Side-chain edits in a nanobody against a phosphopantetheine-binding protein

The target is a phosphopantetheine-binding protein from Frankiaceae, or possibly one domain of it. The site is mostly helical, with a few loop residues, and mixes exposed hydrophobic side chains with polar and charged ones.

Target sequence: MTADDDQTSAVLTEINSLINEIVQKYGSPPVDVTMDTLFHSELELESIDLVTLGVMLAARYGDQVSMAEFLSDKDLADVIGLRVGQVVDYVVSRLDVATAVD

Starting nanobody, numbered sequentially along the chain: EVQLVESGGGLVQPGRSLTLSCAASGFTVSTAIMGWYRQAPGKQRELVAAIVADLEVYADSVKGRFTISRDNAKNSIYLQMNSLRPEDTALYYCAKIDYGTDSSGGPRYYYYWGQGTQVTVSS

All structures and outcomes here are predictions from a structural model, plausible but untested by experiment.

At the start, the binder's Ile33 in CDR1 lies against target Ile48 and Val51. In CDR2, Val52 meets target Thr52, and Val57 covers target Val55 and Met56. CDR3 puts Tyr99 on target Ser47 and Val51, Pro107 on target Leu71 and Val79, and Tyr109 on target Val51 and Ala68. Each mutant is built from and compared with the current lead, initially this design.

The I33W/L55D/Y109F mutant comes out far behind in the prediction. It enlarges a CDR1 contact, puts a charge where the binder's Leu55 grazed target Glu21, Lys25 and Met56, and removes a CDR3 hydroxyl. The model cannot place this mutant reliably, so there are no new contacts to read and no single edit to blame.

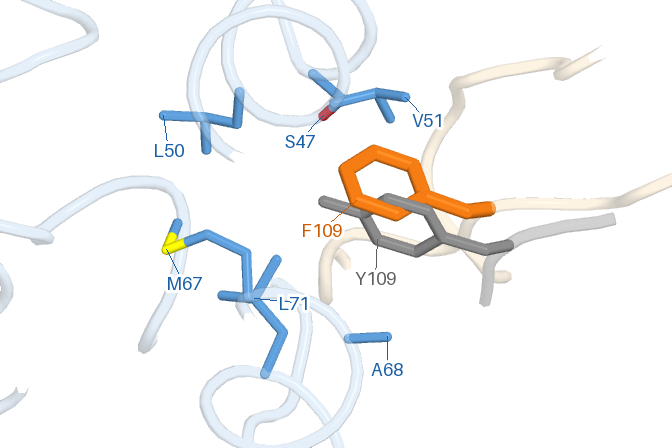
Y109F laid onto the earlier pose, with the old side chain gray, the new one orange, and target residues including Val51, Met67 and Ala68 blue. Here and below, any dashes link polar atoms that lie close in one sampled model; the discussion ignores those that don't recur across predictions.

L55Y alone gives a large predicted loss. The CDR2 leucine made only light contact with the target, yet tyrosine leaves no dependable pose. Perhaps the space beside target Glu21, Lys25 and Met56 cannot take a long, rigid ring.

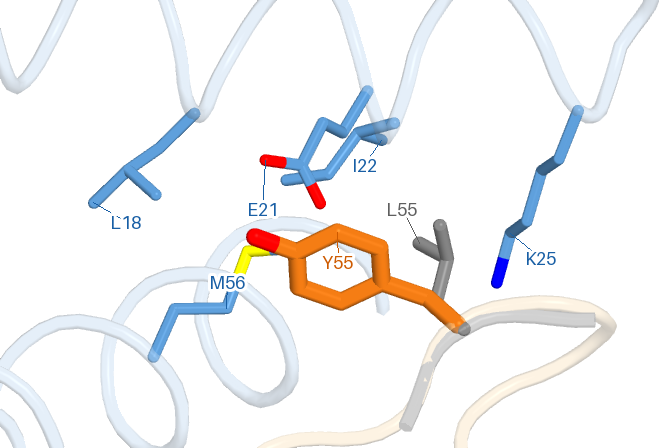
L55Y laid onto the earlier pose, beside target Glu21, Ile22, Lys25 and Met56.

With G106F/Y109A, the modelled interaction gets weaker. Both edits are in CDR3: one adds a ring near target Lys74, Asp75 and Leu76, and the other removes the ring that covered target Val51 and Ala68. The resulting placement is uncertain.

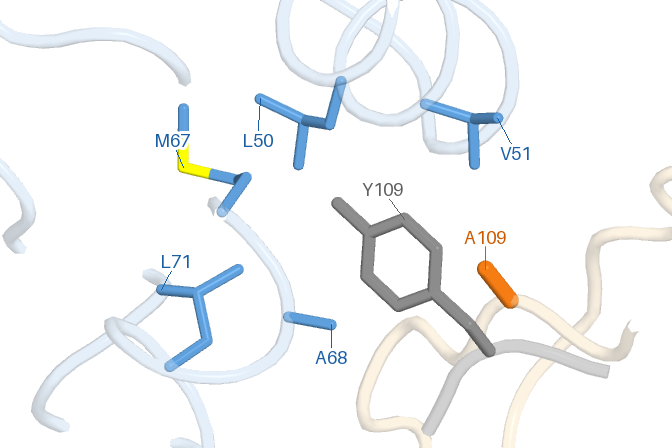
Y109A, with target Val51, Met67, Ala68 and Leu71.

G106F by itself leaves the prediction about level and is not kept. Where glycine only skimmed the target, phenylalanine rests on its Lys74 and Asp75, and the binder's Pro107 picks up target Leu76, all without benefit. This points to Y109A as the cause of the previous loss, probably because alanine is too short to cover that hydrophobic patch.

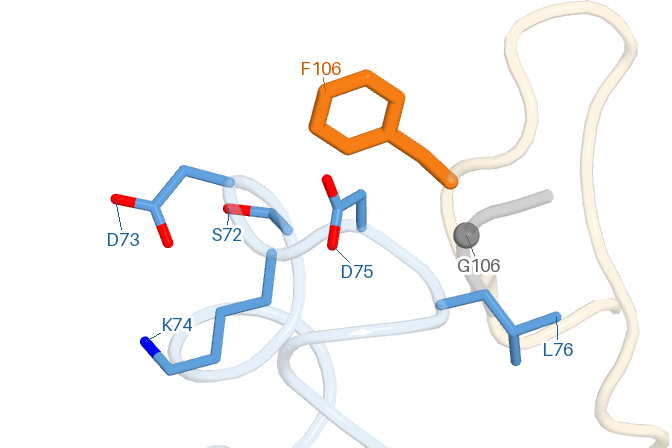
G106F alongside target Ser72, Asp73, Lys74, Asp75 and Leu76.

V57F/Y99L comes out behind in the prediction. A bulky ring replaces the compact CDR2 valine on target Val55 and Met56, while leucine replaces the CDR3 tyrosine on target Ser47 and Val51. Crowding at one position or lost coverage at the other could be responsible, but no trustworthy pose emerges.

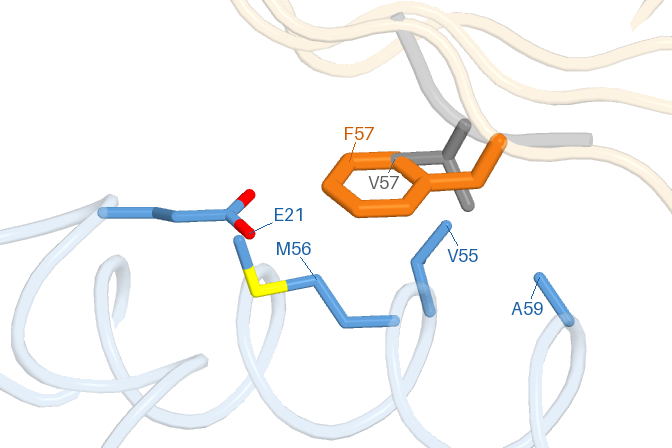
V57F near target Glu21, Val55, Met56 and Ala59.

G106K brings a predicted gain and becomes the current lead. The lysine only brushes target Lys74, although the binder's Pro107 now reaches target Asp75 and its Tyr109 reaches target Met67. A positive charge may suit a target loop carrying Asp73 and Asp75, but no salt bridge appears, so the lysine's own contacts do not explain the gain.

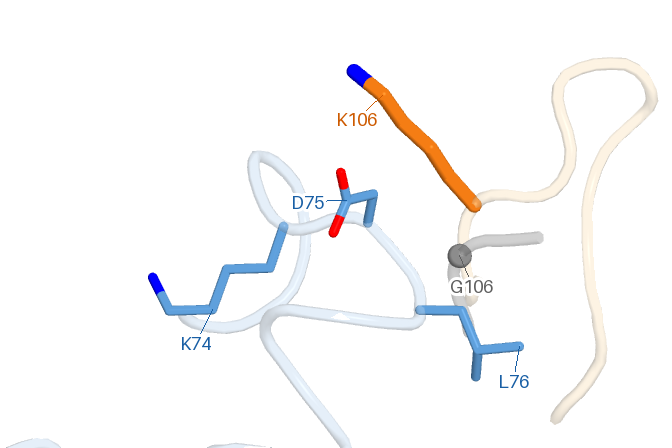
G106K next to target Lys74, Asp75 and Leu76.

Y58L/G105W makes essentially no difference to the prediction. In CDR2, leucine grazes target Ala59 as tyrosine did. In CDR3, where glycine just reached target Leu76, tryptophan contacts target His40, Leu45, Glu46, Leu50, Val79 and Ile80, and hydrogen-bonds to that histidine and the Leu45 backbone. The binder's Asp60 also gains a salt bridge to target Arg60. However, its Tyr99 shifts from target Ser47 to Ile48, and its Pro107 leaves target Asp75 and Val79. These changes may cancel, and neither edit is kept.

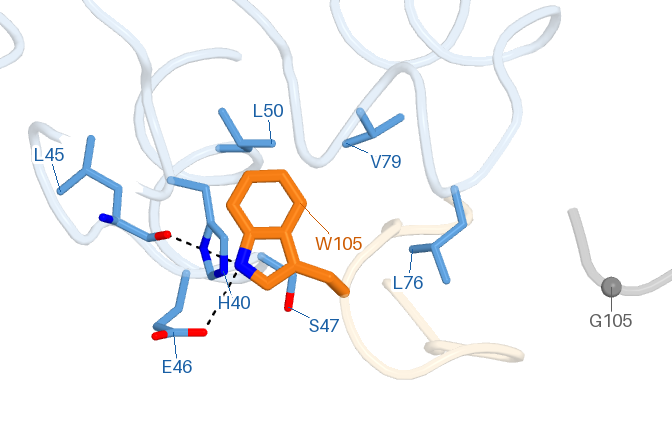
G105W with the old binder laid onto the new pose, among target His40, Leu45, Glu46, Leu50 and Val79.

For V57G/Y109F, the modelled interaction gets much weaker. Glycine removes the side chain covering target Val55 and Met56 and can loosen the CDR2 backbone, while phenylalanine keeps the CDR3 ring without its hydroxyl. The first is chemically more drastic, but the pose is unresolved and their effects cannot be separated.

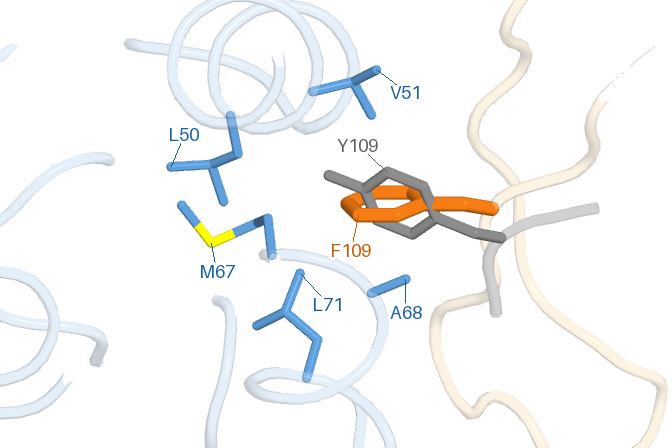
Y109F with target Leu50, Val51, Met67, Ala68 and Leu71.

V52N comes out even with the current lead in the prediction. Asparagine trades valine's packing against target Thr52 for a hydrogen bond to it, which seems reasonable since threonine offers both a methyl and a hydroxyl. The binder's Ile97 gains contact with target Val51, and its Leu47 loses a backbone hydrogen bond to target Asp63. Valine stays.

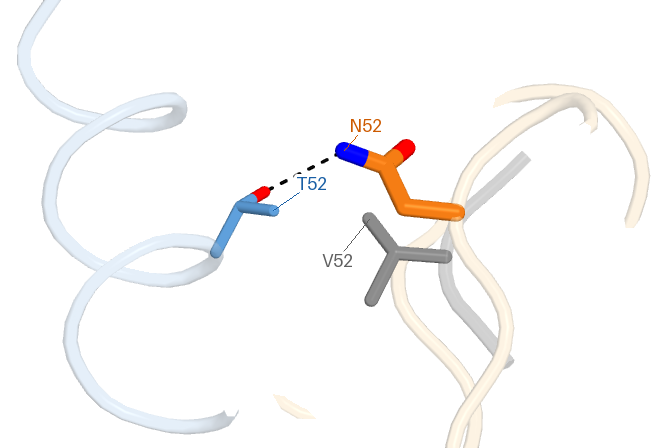
V52N beside target Thr52.

V57T is a predicted loss. Threonine has nearly the shape of valine, with a hydroxyl in place of one methyl, yet the model no longer settles on a pose. Because this edit stands alone, it suggests that target Val55 and Met56 need a nonpolar partner: a hydroxyl buried there would give up water for little return.

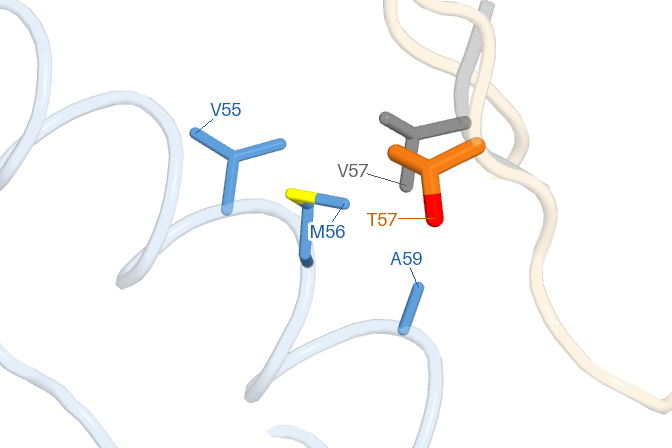
V57T facing target Val55, Met56 and Ala59.

Y58W/Y109N falls far behind in the prediction. Tryptophan enlarges a peripheral CDR2 residue near target Ala59, and asparagine puts a short, polar amide where tyrosine covered target Val51, Met67 and Ala68. Lost hydrophobic cover would fit the alanine result, though without a reliable pose or separate edits the tryptophan remains suspect too.

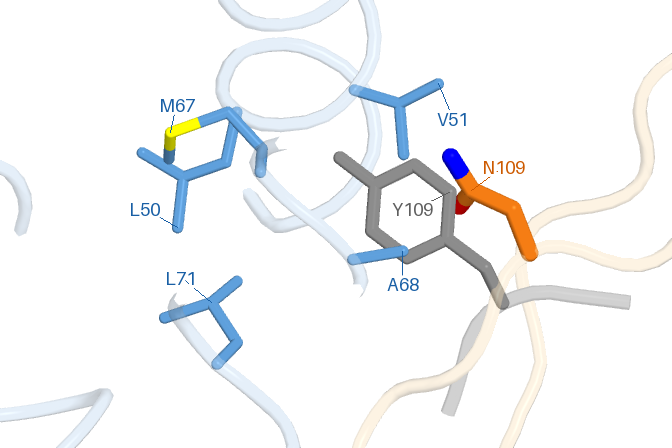
Y109N near target Val51, Met67, Ala68 and Leu71.

T28S/Y109E produces a large predicted loss. The binder's Thr28 in CDR1 has no lasting contact with the target, so glutamate is the likelier cause. No credible complex is available to inspect, but burying a carboxylate against target Val51, Met67 and Ala68 should be costly.

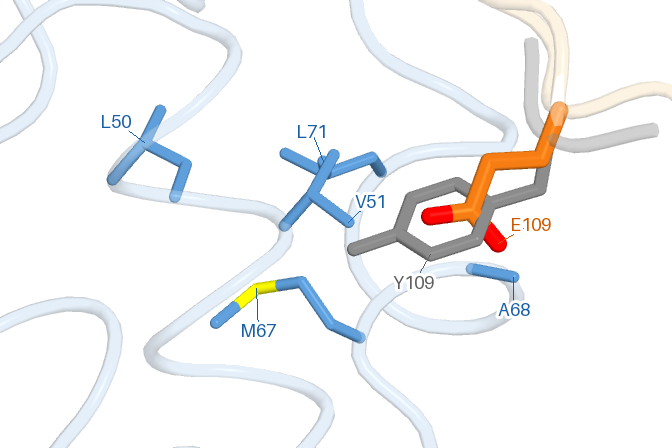
Y109E with target Leu50, Val51, Met67 and Ala68.

With I33N/P107F, the modelled interaction gets stronger, and both edits pass into the current lead. The binder's Asn33 only skims target Ile48 and Val51, where isoleucine sat firmly. Proline at 107 lay on target Asp75, Leu76 and Val79; phenylalanine keeps Val79, reaches target Ser47 and Leu71, and forms a main-chain hydrogen bond with the backbone of target Lys74. Elsewhere, the binder's Val52 and Tyr99 gain target Val55 and Ile48 respectively, and its Leu55 shifts from target Met56 to Ile22. The contacts suggest the new ring matters more, but neither edit is tested alone.

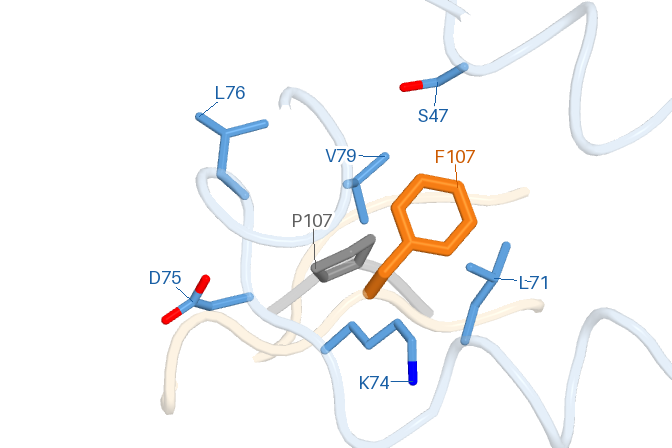
P107F among target Ser47, Leu71, Lys74 and Val79.

L55V/F107M comes out far behind in the prediction. Valine in CDR2 keeps target Lys25 but exchanges target Ile22 for Thr52. Methionine in CDR3 retains the backbone bond to target Lys74 and contact with Val79, but loses Ser47 and Leu71. The binder's framework Leu47 also slips off target Ala58. A flexible chain may fill the CDR3 site less well than a flat ring, though the shorter CDR2 side chain could contribute.

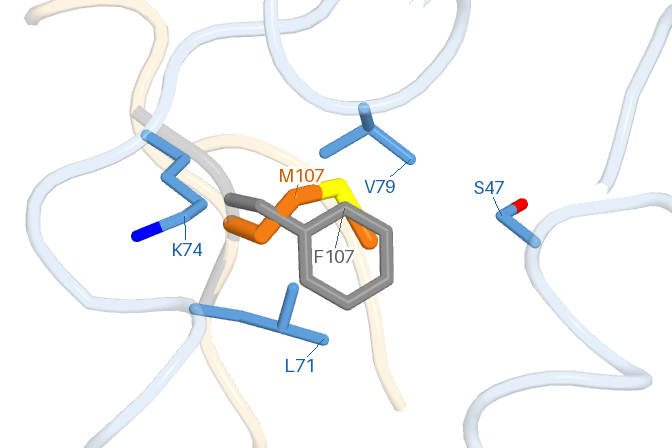
F107M with target Ser47, Leu71, Lys74 and Val79.

D54E/L55P/V57L makes the modelled interaction much weaker. All three are in CDR2, where Asp54 made a backbone hydrogen bond with target Lys25, Leu55 lay on target Ile22 and Lys25, and Val57 covered target Val55 and Met56. Proline may distort the loop and leucine may crowd the helix, but the placement is too uncertain to tell.

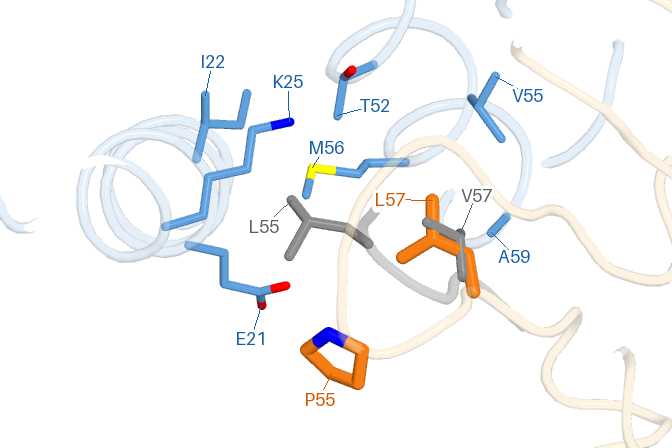
V57L and L55P near target Ile22, Lys25, Val55 and Met56.

Y58F is neutral in the prediction and is not carried forward. Either ring makes only glancing contact with target Ala59, and the binder's Leu47 loses target Ala58 at no evident cost. The hydroxyl at this CDR2 position appears dispensable.

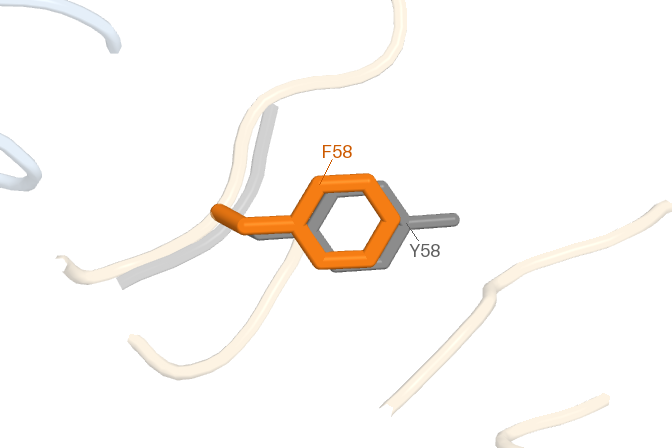
Y58F, with no target residue close enough to be drawn.

A50K/V57L/Y99N gives a large predicted loss. A long, charged lysine replaces a CDR2 alanine at the edge of target Val55, leucine adds bulk against the same patch, and asparagine removes the CDR3 ring spanning target Ser47, Ile48 and Val51. Any of these could spoil hydrophobic packing, and the model finds no convincing arrangement.

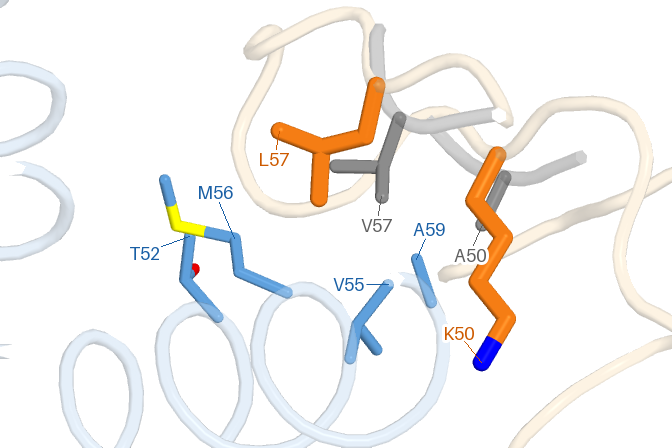
V57L and A50K beside target Thr52, Val55, Met56 and Ala59.

T101F comes out ahead in the prediction and joins the current lead. The CDR3 threonine had no persistent contact, whereas phenylalanine lies on target Asp75, Leu76 and Val79. The binder's Phe107 trades target Val79 for Val51, and its Lys106 lets go of target Lys74. The gain belongs to this one edit and probably comes from covering the target's exposed leucine and valine.

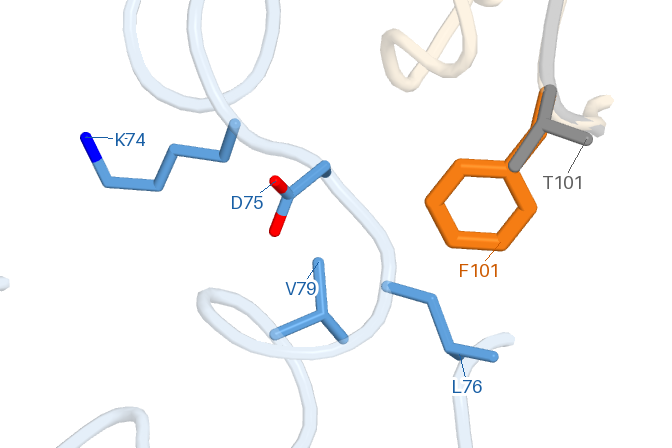
T101F with target Lys74, Asp75, Leu76 and Val79.

A53Q/K106R/Y109I yields a predicted gain, and all three edits are kept. In CDR2, alanine hardly reached target Lys25, Ile48 and Thr52; glutamine rests against the first two and hydrogen-bonds to target Tyr26, Asp49 and Thr52. In CDR3, arginine lies on target Asp73 as lysine did, isoleucine keeps target Val51 and Ala68 while giving up Met67, and the binder's Phe107 regains target Val79. The new hydrogen bonds are an attractive explanation, but their contribution is not isolated. Binder position 109 evidently need not be aromatic in this setting.

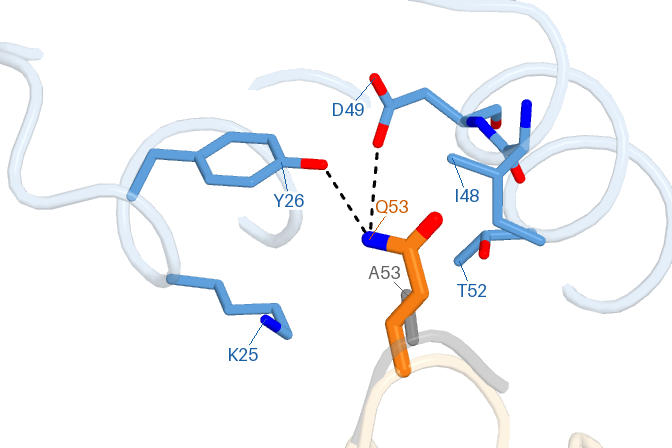
A53Q among target Lys25, Tyr26, Ile48, Asp49 and Thr52.

This mutant is the best of the series, with a confidently modelled interface, and comes out far ahead of the start in the prediction. It differs from the start by I33N/A53Q/T101F/G106R/P107F/Y109I.

Final sequence: EVQLVESGGGLVQPGRSLTLSCAASGFTVSTANMGWYRQAPGKQRELVAAIVQDLEVYADSVKGRFTISRDNAKNSIYLQMNSLRPEDTALYYCAKIDYGFDSSGRFRIYYYWGQGTQVTVSS

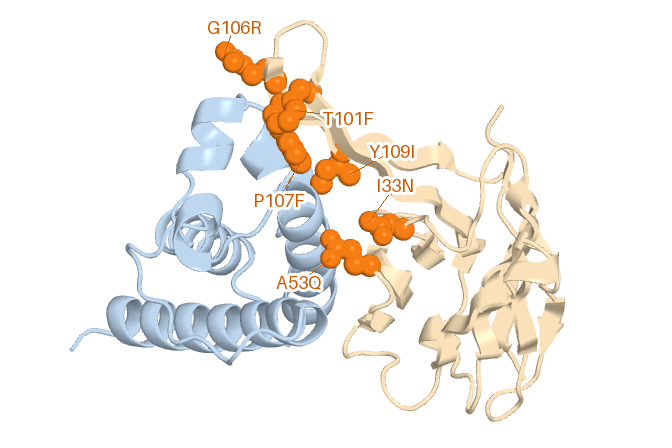
The whole final complex, with the target pale blue, the binder pale orange, and side chains that differ from the start as orange spheres.

The predictions favor a binder that covers the target's hydrophobic helical surface with well-fitted side chains. In CDR3, that means aromatic rings: Tyr99 over target Ser47, Ile48 and Val51, Phe101 over target Leu76 and Val79, and Phe107 against target Ser47, Leu71 and Val79. Binder position 109 suits a substantial hydrophobic group, isoleucine or tyrosine, on target Val51 and Ala68. In CDR2, the preference is for a compact valine at 57 on target Val55 and Met56, and leucine at 55 beside target Lys25.

Around this core, the favored design has Gln53 hydrogen-bonding to target Tyr26, Asp49 and Thr52, a basic residue at 106 by the target's aspartate-bearing loop, and hydrogen bonds from CDR3 to the backbone of target Ser72 and Lys74. The predictions argue against a polar residue at binder position 57, tyrosine at 55 and, less directly, resizing 57 or putting a small, strongly polar or charged residue at 109. Large rings at binder positions 105 and 106 add contacts without a predicted gain, so extra contact alone is not a reason to keep an edit.